The target is a bacterial HicB-like antitoxin of toxin-antitoxin system domain-containing protein.

Target sequence: MKKERYVFPAIFTFDDDGITIEFPDLPGCISCADTLDEAVKNAKEVLGLYLWSMEKDNEQIPEPTPVNNLKLEQNQIPMLIEVWMPLVRHEMDNKAVKKTLTIPQWLNMLAEKHNINFSQVLQEALKDKLGIKDYKHN

Starting nanobody sequence: QVQLVESGGGLVQPGGSLRLSCAASGFPISKHVMIWVRQAPGKGPEWIAYIVGSRTKFRDDSTKGRFTISRDNAKNTLYLQMTSLKPEDTALYYCARDRDFLLGDEYRGPGTQVTVSS

Predicted starting complex, target first:
């Protein structure tokens, strides 16, 4: 069963031109914002995305550093950022993926003439092939 | 539409220097984290450095002393100045915006090849 909830400390750095968001336990998990409200939102987004990427790649997610152990500069504050991974996974699972395919010209012309939705037909055919039912039909 | 186009790569001898450019369009680079990433043959992508506002950070001390990241907001262009190049610096170098490169995504450039060989 995949872990559902993570809490990691972020370091918010305040400068003249905005706020930088970094996660000391997750190198390369960074973002920025102009306001604190944006910073909290962006921190949640980038953390969720970063952890999702690690899960996809089967990387071991590190234990968070306790927030009181962080070494902070004068213009920095710590923020505990929580993400709910089922939501992140759902959003990522529902993203459309482009596929480039070829079909016979006669079939393409006929399908276009009848205004066939290629994507919908492909998805239905794949679900049928995989034995997946669409419960929203019934 | 967001577009990033890198240039300035090439073949260079060990100890040489190169300056990479990343021309951005469709967004102001001044408002985002801008990142240089490299991918050596047969390896996964490795972020090298980022710039946000006036702040910069390098992943490793080995590149920190040899590489400089900068930007020109008026030209909307990100730069990576590389010196003292080594064969292990051979890679495809590309720029990315914010968290977008984590998605393997449309918000990175096609990259510019850097080859360091005697």
């Amino acid at each position: 069963m995949k872990k559902e909830r993570y809490v990691f400390p972020a370091i918010f750095t305040f400068d003249d031109d905005g706020i930088t968001i970094e996660f000391p336990d997750l190198p390369g998990c960074i973002s920025c914002a102009d306001t604190l409200d944006e910073a909290v939102k962006n921190a949640k987004e980038v953390l969720g995305l970063y952890l999702w990427s690690m899960e996809k790649d089967n990387e071991q997610i590190p234990e968070p550093t306790p927030v009181n152990n962080l070494k902070l500069e004068q213009n920095q504050i710590p923020m505990l950022i929580e993400v709910w991974m089922p939501l992140v996974r759902h959003e990522m699972d529902n993203k459309a993926v482009k596929k480039t395919l070829t079909i016979p010209q006669w079939l393409n012309m006929l399908a276009e003439k009848h205004n066939i939705n290629f994507s919908q037909v492909l998805q239905e055919a794949l679900k049928d092939k995989l034995g997946i039912k669409d419960y929203k039909h019934n | 539409q967001v577009q990033l186009v890198e240039s300035g790569g090439g073949l260079v001898q060990p100890g040489g220097s190169l300056r990479l450019s990343c021309a951005a369009s469709g967004f102001p680079i001044s408002k985002h984290v801008m990142i240089w990433v490299r991918q050596a043959p047969g390896k996964g992508p490795e972020w090298i450095a980022y710039i946000v506002g006036s702040r910069t950070k390098f992943r490793d001390d080995s590149t920190k002393g040899r590489f400089t990241i900068s930007r020109d907001n008026a030209k909307n262009t990100l730069y990576l100045q590389m010196t003292s190049l080594k064969p292990e610096d051979t890679a495809l170098y590309y720029c990315a915006r914010d968290r977008d490169f984590l998605l393997g995504d449309e918000y990175r450039g096609p990259g510019t090849q850097v080859t360091v060989s005697s």

All structures, and all gains, losses or ties in binding, are computed rather than measured.

## Mutant 1: positions 50 and 52

The binder receives two substitutions, tyrosine 50 to leucine and valine 52 to serine. In CDR2, Tyr50 hydrogen-bonds to target Glu22 and rests on Ile30, while Val52 lies against target Thr20 and Cys32. The pair is predicted to make a looser binder than the starting design, which remains the reference. The mutant cannot be placed confidently on the target, so lost packing is only a possible explanation.

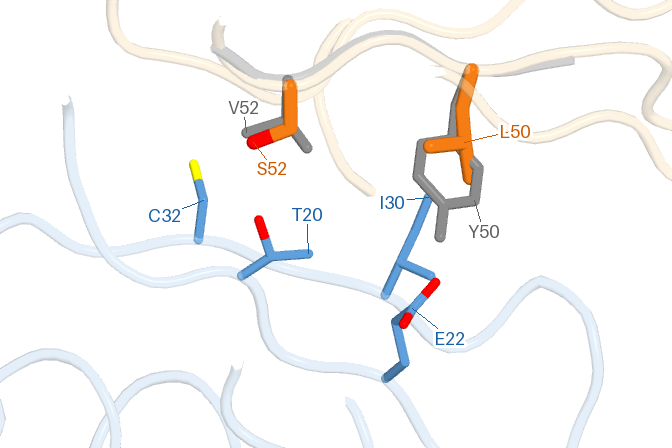
Tyrosine 50 to leucine and valine 52 to serine, overlaid on the earlier pose, with old side chains gray, new ones orange, and target Thr20, Glu22, Ile30 and Cys32 blue. In every panel, a dashed line is a polar contact in that particular model; only those that persist from model to model count as bonds in the text.

## Mutant 2: position 101

Phenylalanine 101 to tryptophan alters a CDR3 residue with no stable target contact. For this variant the predicted strength of binding grows, and it becomes the reference. Trp101 meets the target's Tyr50, and binder Trp47 gains a hydrogen bond to the backbone of target Pro27. The larger ring probably reaches surface that phenylalanine cannot.

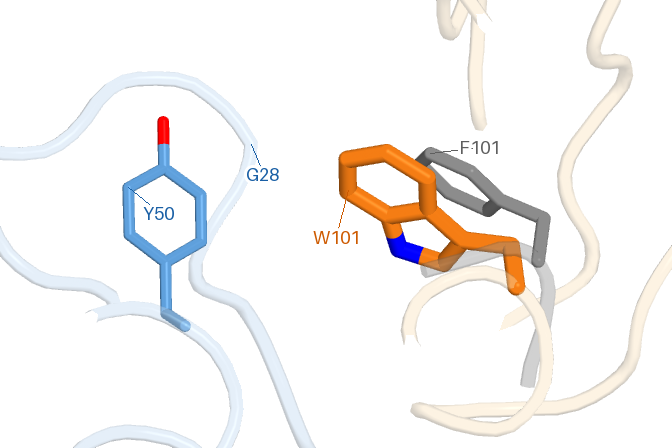
Phenylalanine 101 to tryptophan, with target Gly28 and Tyr50.

## Mutant 3: position 50

Tyrosine 50 to phenylalanine removes the hydroxyl from a binder ring that, in the current reference, rests on target Ile30. The computed outcome for binding is essentially no change, and the reference stands. Phe50 keeps the Ile30 contact, suggesting that the hydroxyl contributes little.

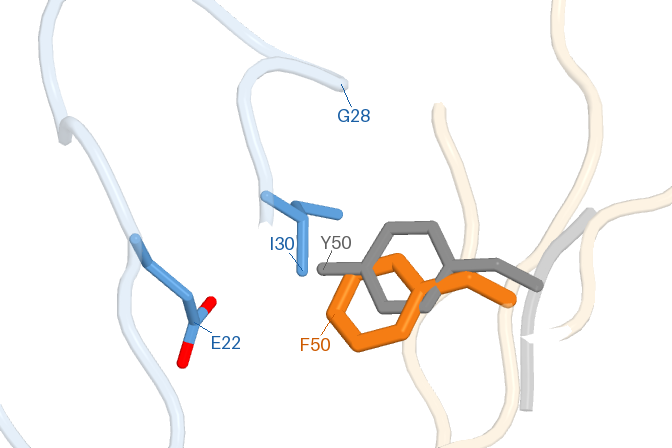
Tyrosine 50 to phenylalanine, with target Glu22, Gly28 and Ile30.

## Mutant 4: positions 50 and 99

Tyrosine 50 to tryptophan is combined with arginine 99 to lysine. Binder Tyr50 contacts target Ile30, while Arg99, in CDR3, forms a salt bridge with target Glu45 and touches Leu49. The predicted consequence is strengthened binding, and both substitutions enter the reference. Trp50 spans target Glu22 and Ile30, whereas Lys99 keeps Leu49 but loses the salt bridge. The broader ring may supply the gain, although neither substitution is tested alone.

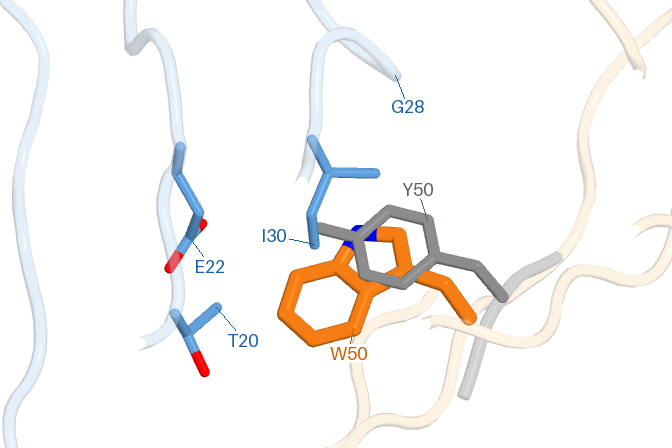
Tyrosine 50 to tryptophan, with target Thr20, Glu22, Gly28 and Ile30.

## Mutant 5: positions 32 and 50

Histidine 32 to isoleucine changes a CDR1 residue that grazes target Cys32, and tryptophan 50 to lysine replaces the ring over target Glu22 and Ile30. Judged against the reference, the pair confers diminished binding in the prediction and is dropped.

Ile32 remains marginal, while Lys50 touches target Gly28 and Ile30 and hydrogen-bonds to the Gly28 backbone. The binder shifts, making some new contacts but losing those of Val33, Val52 and Lys99 with target Cys32, Thr20 and Leu49, respectively. Removing the ring plausibly disturbs the fit, though Ile32 may contribute.

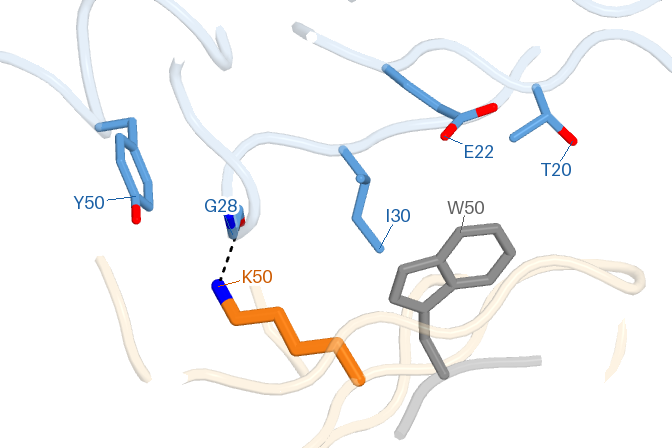
Tryptophan 50 to lysine, with target Thr20, Glu22, Gly28, Ile30 and Tyr50.

## Mutant 6: position 102

Leucine 102 to histidine affects a CDR3 residue seated on Leu49 and Tyr50 of a target helix. Following this substitution, the target is expected to be bound worse than by the reference, so leucine stays. His102 keeps only the Tyr50 contact, although binder Lys99 now meets target Glu45 and Trp101 hydrogen-bonds to the target's Gly28 backbone. A polar ring probably suits this hydrophobic patch less well.

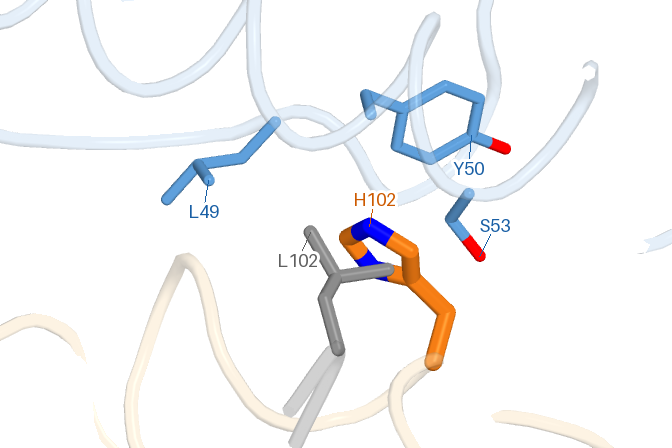
Leucine 102 to histidine, with target Leu49, Tyr50 and Ser53.

## Mutant 7: position 103

Leucine 103 to tryptophan enlarges the next CDR3 residue, which leans on target Leu49. The substitution is predicted to make the binder looser than the reference and is not retained. Trp103 keeps Leu49 and adds target Met92, so the contacts do not explain the decline. The double ring may be awkward to accommodate.

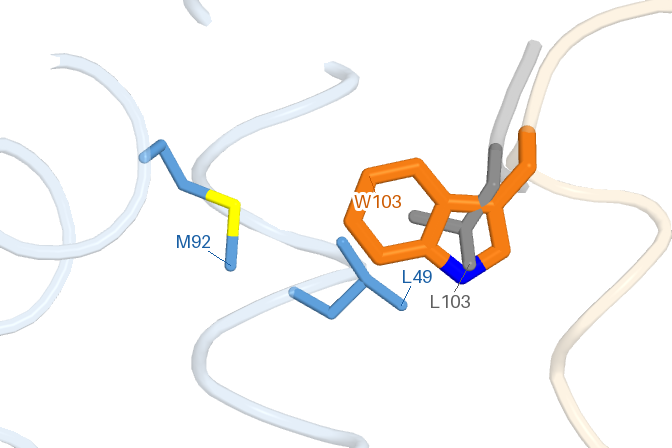
Leucine 103 to tryptophan, with target Leu49 and Met92.

## Mutant 8: positions 52 and 54

Valine 52 to leucine and serine 54 to arginine both enlarge CDR2 side chains. Val52 sits against Thr20 and Cys32 on the target's strands, and Ser54 only brushes target Asp17. For this variant the modelled strength of binding shrinks sharply, and the reference is kept. Leu52 has the same partners as valine, and Arg54 merely skirts target Asp16 and Asp17. These contacts leave so large a loss unexplained, though crowding by either residue is conceivable.

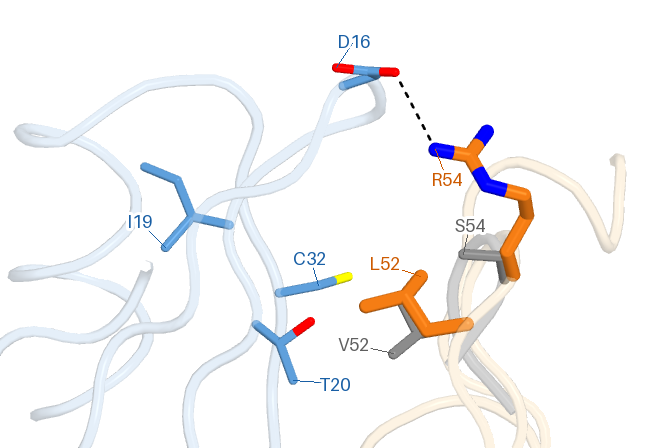
Valine 52 to leucine and serine 54 to arginine, with target Asp16, Ile19, Thr20 and Cys32.

## Mutant 9: position 31

A change is made to CDR1, lysine 31 to arginine, where the reference has only glancing contact with target Cys32 and Asp34. The predicted outcome for binding is no appreciable change, and lysine stays. Arg31 forms a salt bridge with Asp34, whose benefit may be offset by the cost of drawing both charges out of water.

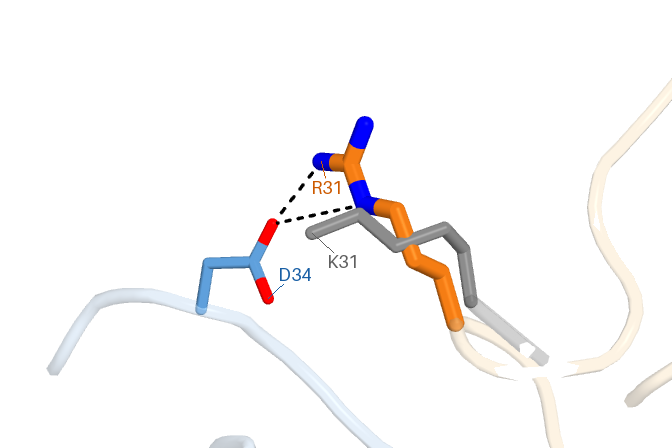
Lysine 31 to arginine, with target Asp34.

## Mutant 10: position 99

Lysine 99 to leucine removes the charge from a CDR3 residue lying against target Leu49. The computed consequence is strengthened binding, and this mutant becomes the reference. Leu99 settles against target Val46 and Tyr50, and binder Leu102 gains contact with target Ser53. This largely nonpolar helix face probably prefers a compact hydrophobic side chain to an unpaired charge.

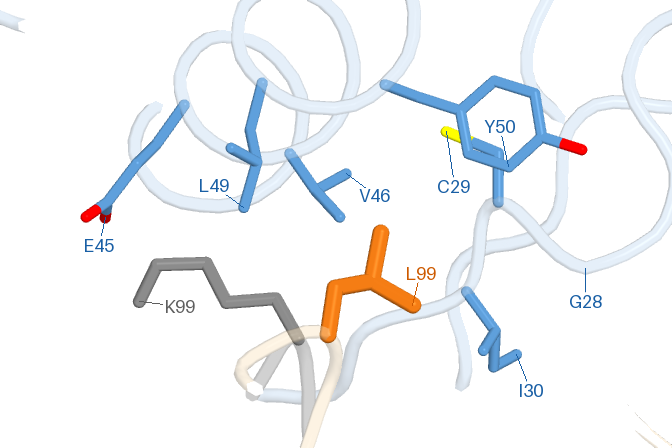
Lysine 99 to leucine, with target residues including Glu45, Val46, Leu49 and Tyr50.

## Mutant 11: position 99

Leucine 99 to phenylalanine puts a ring where the binder meets target Val46 and Tyr50. Judged against the reference, it confers diminished predicted binding, and leucine is retained. Phe99 contacts target Glu45, Val46 and Leu49 but not Tyr50, and binder Leu102 loses target Ser53. New polar links from binder Trp50 and Arg55 to the target's Pro27 backbone and Glu73 apparently do not compensate. Shape seems to matter here as well as hydrophobicity.

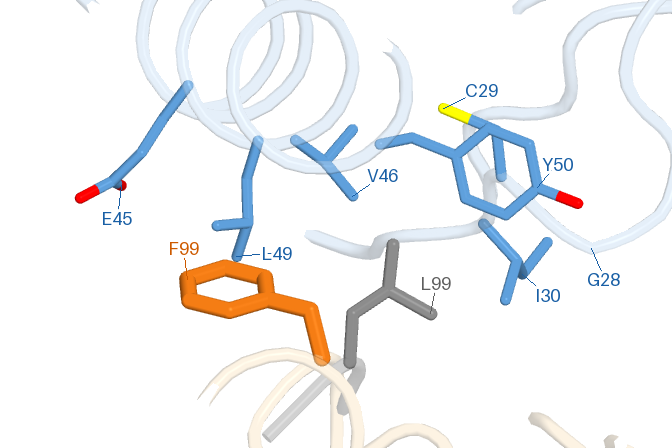
Leucine 99 to phenylalanine, with target residues including Glu45, Val46, Leu49 and Tyr50.

## Mutant 12: position 100

Aspartate 100 to phenylalanine replaces a CDR3 residue with no persistent target contact. Following the substitution, the target is expected to be bound less well than by the reference, which stands. Phe100 also finds no steady partner, while binder Arg55 moves its salt bridge from target Asp15 to Glu22. Direct contacts offer no explanation, but aspartate may support the loop's shape or better tolerate exposure to water.

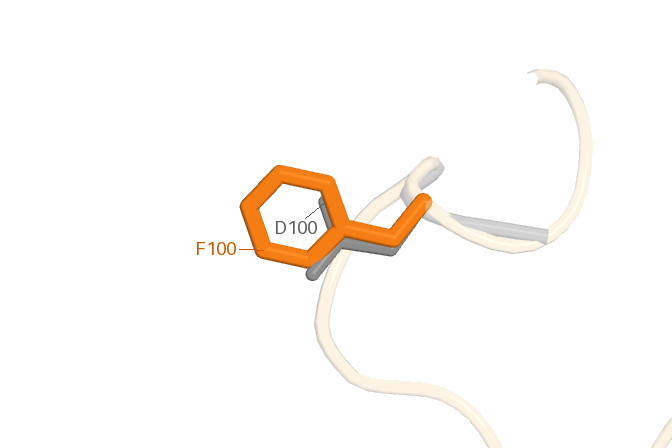
Aspartate 100 to phenylalanine, with no target residue near enough to be drawn.

## Mutant 13: position 103

Leucine 103 to isoleucine moves the branch point of a binder side chain that now touches target Leu49 and Lys95. The substitution is predicted to make the binder neither tighter nor looser and is not adopted. Ile103 keeps both partners and adds target Met92, so the two isomers probably cover this surface about equally well.

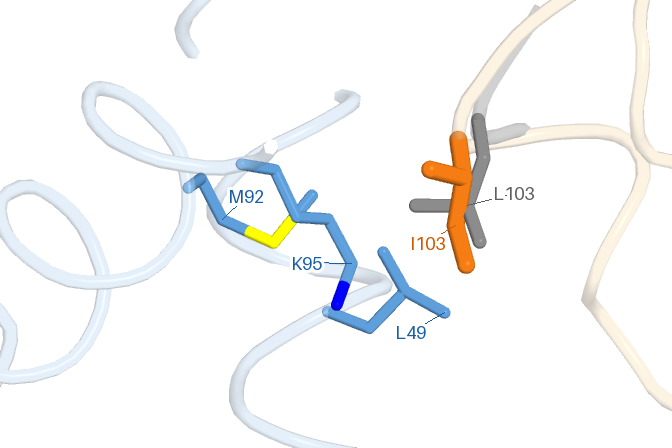
Leucine 103 to isoleucine, with target Leu49, Met92 and Lys95.

## Mutant 14: position 33

Valine 33 to alanine trims a CDR1 residue lying along target Ile30, Ser31 and Cys32. For this variant the computed strength of binding persists, and the reference is unchanged. Ala33 scarcely reaches Ile30 and Cys32, but binder Leu99 gains target Cys29 and Ile30, and binder Arg55 forms a salt bridge with target Glu73. These adjustments may offset the lost packing.

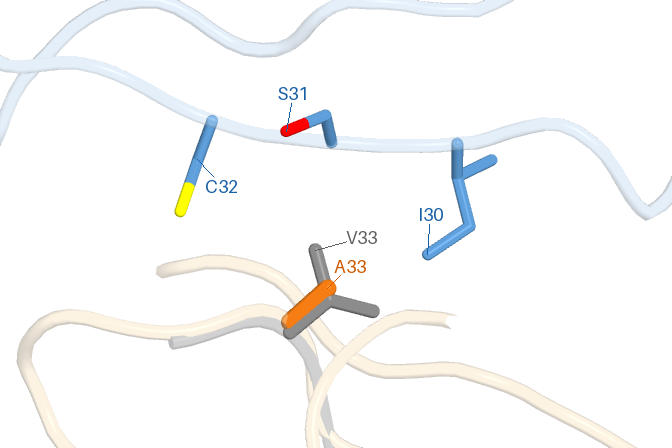
Valine 33 to alanine, with target Ile30, Ser31 and Cys32.

## Mutant 15: positions 57 and 103

Two changes are made to the binder: lysine 57 to arginine and leucine 103 to phenylalanine. Lys57, in CDR2, forms a salt bridge with target Glu22, and Leu103 contacts target Leu49 and Lys95. The predicted outcome for binding is a decline, and neither is kept. Arg57 preserves the bridge, while Phe103 retains Leu49 and trades Lys95 for target Trp52 and Met92. Binder Leu102 loses its hold on target Leu49, a possible cause that cannot be assigned to either substitution.

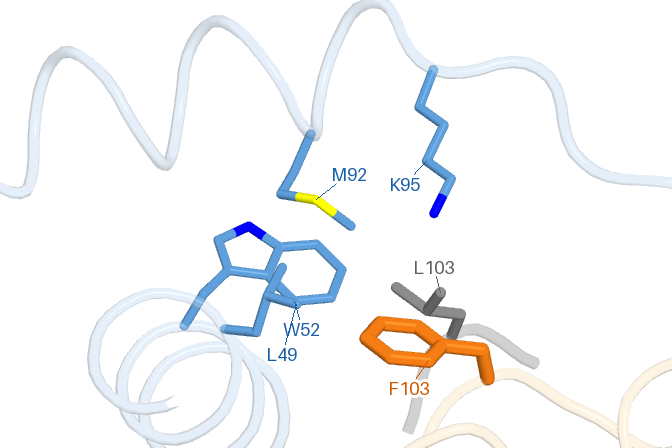
Leucine 103 to phenylalanine, with target Leu49, Trp52, Met92 and Lys95.

## Mutant 16: position 103

Leucine 103 to tyrosine introduces a phenolic ring where the binder touches target Leu49 and Lys95. The modelled consequence is preserved binding, and leucine remains. Tyr103 keeps both partners and adds target Met92, suggesting that an aromatic ring can fit here but that reaching Met92 brings little.

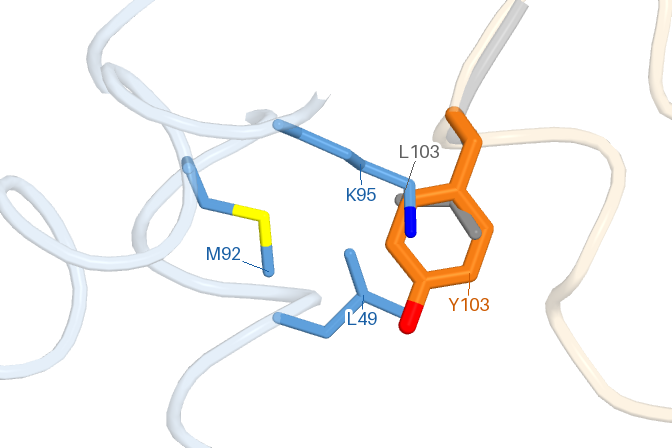
Leucine 103 to tyrosine, with target Leu49, Met92 and Lys95.

## The preferred design

The best design overall is mutant 10, which is predicted to bind far better than the start. Its net substitutions are tyrosine 50 to tryptophan, arginine 99 to leucine and phenylalanine 101 to tryptophan.

Final sequence: QVQLVESGGGLVQPGGSLRLSCAASGFPISKHVMIWVRQAPGKGPEWIAWIVGSRTKFRDDSTKGRFTISRDNAKNTLYLQMTSLKPEDTALYYCARDLDWLLGDEYRGPGTQVTVSS

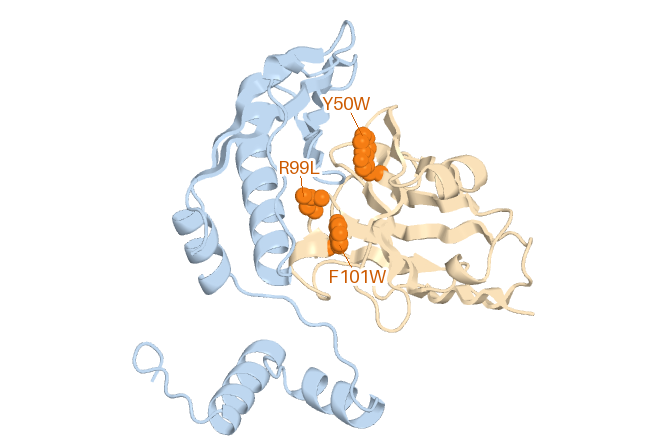
The whole final complex, with the target pale blue, the binder pale orange and the side chains that differ from the start as orange spheres.

Against the target helix bearing Val46, Leu49, Tyr50 and Ser53, the predictions favor compact hydrophobic side chains, namely leucines at binder positions 99 and 102. Position 103 accepts leucine, isoleucine or tyrosine. Tryptophan is favored at 101, although it is not among the final complex's main contacts. Nearby, binder Glu106 lies against target Val97 and Lys98, and Tyr107 hydrogen-bonds to the target's Ala96 backbone; neither is varied.

Around the target's strands, the favored binder places Trp50 over Glu22 and Ile30 and the small Val52 against Thr20 and Cys32, though both preferences rest on paired substitutions. Framework Trp47 covers target Pro27 and Gly28, and position 33 takes valine or alanine. Positive charges at binder positions 31, 55 and 57 pair with target Asp34, Asp15 and Glu22, respectively.

In the binder, the predictions disfavor phenylalanine at 99 or 100, histidine at 102, tryptophan at 103, the pairs that remove the ring at 50, Arg57 combined with Phe103 and, most strongly, Leu52 combined with Arg54. On the whole they favor side chains that match the local shape and polarity over those that simply touch more of the target.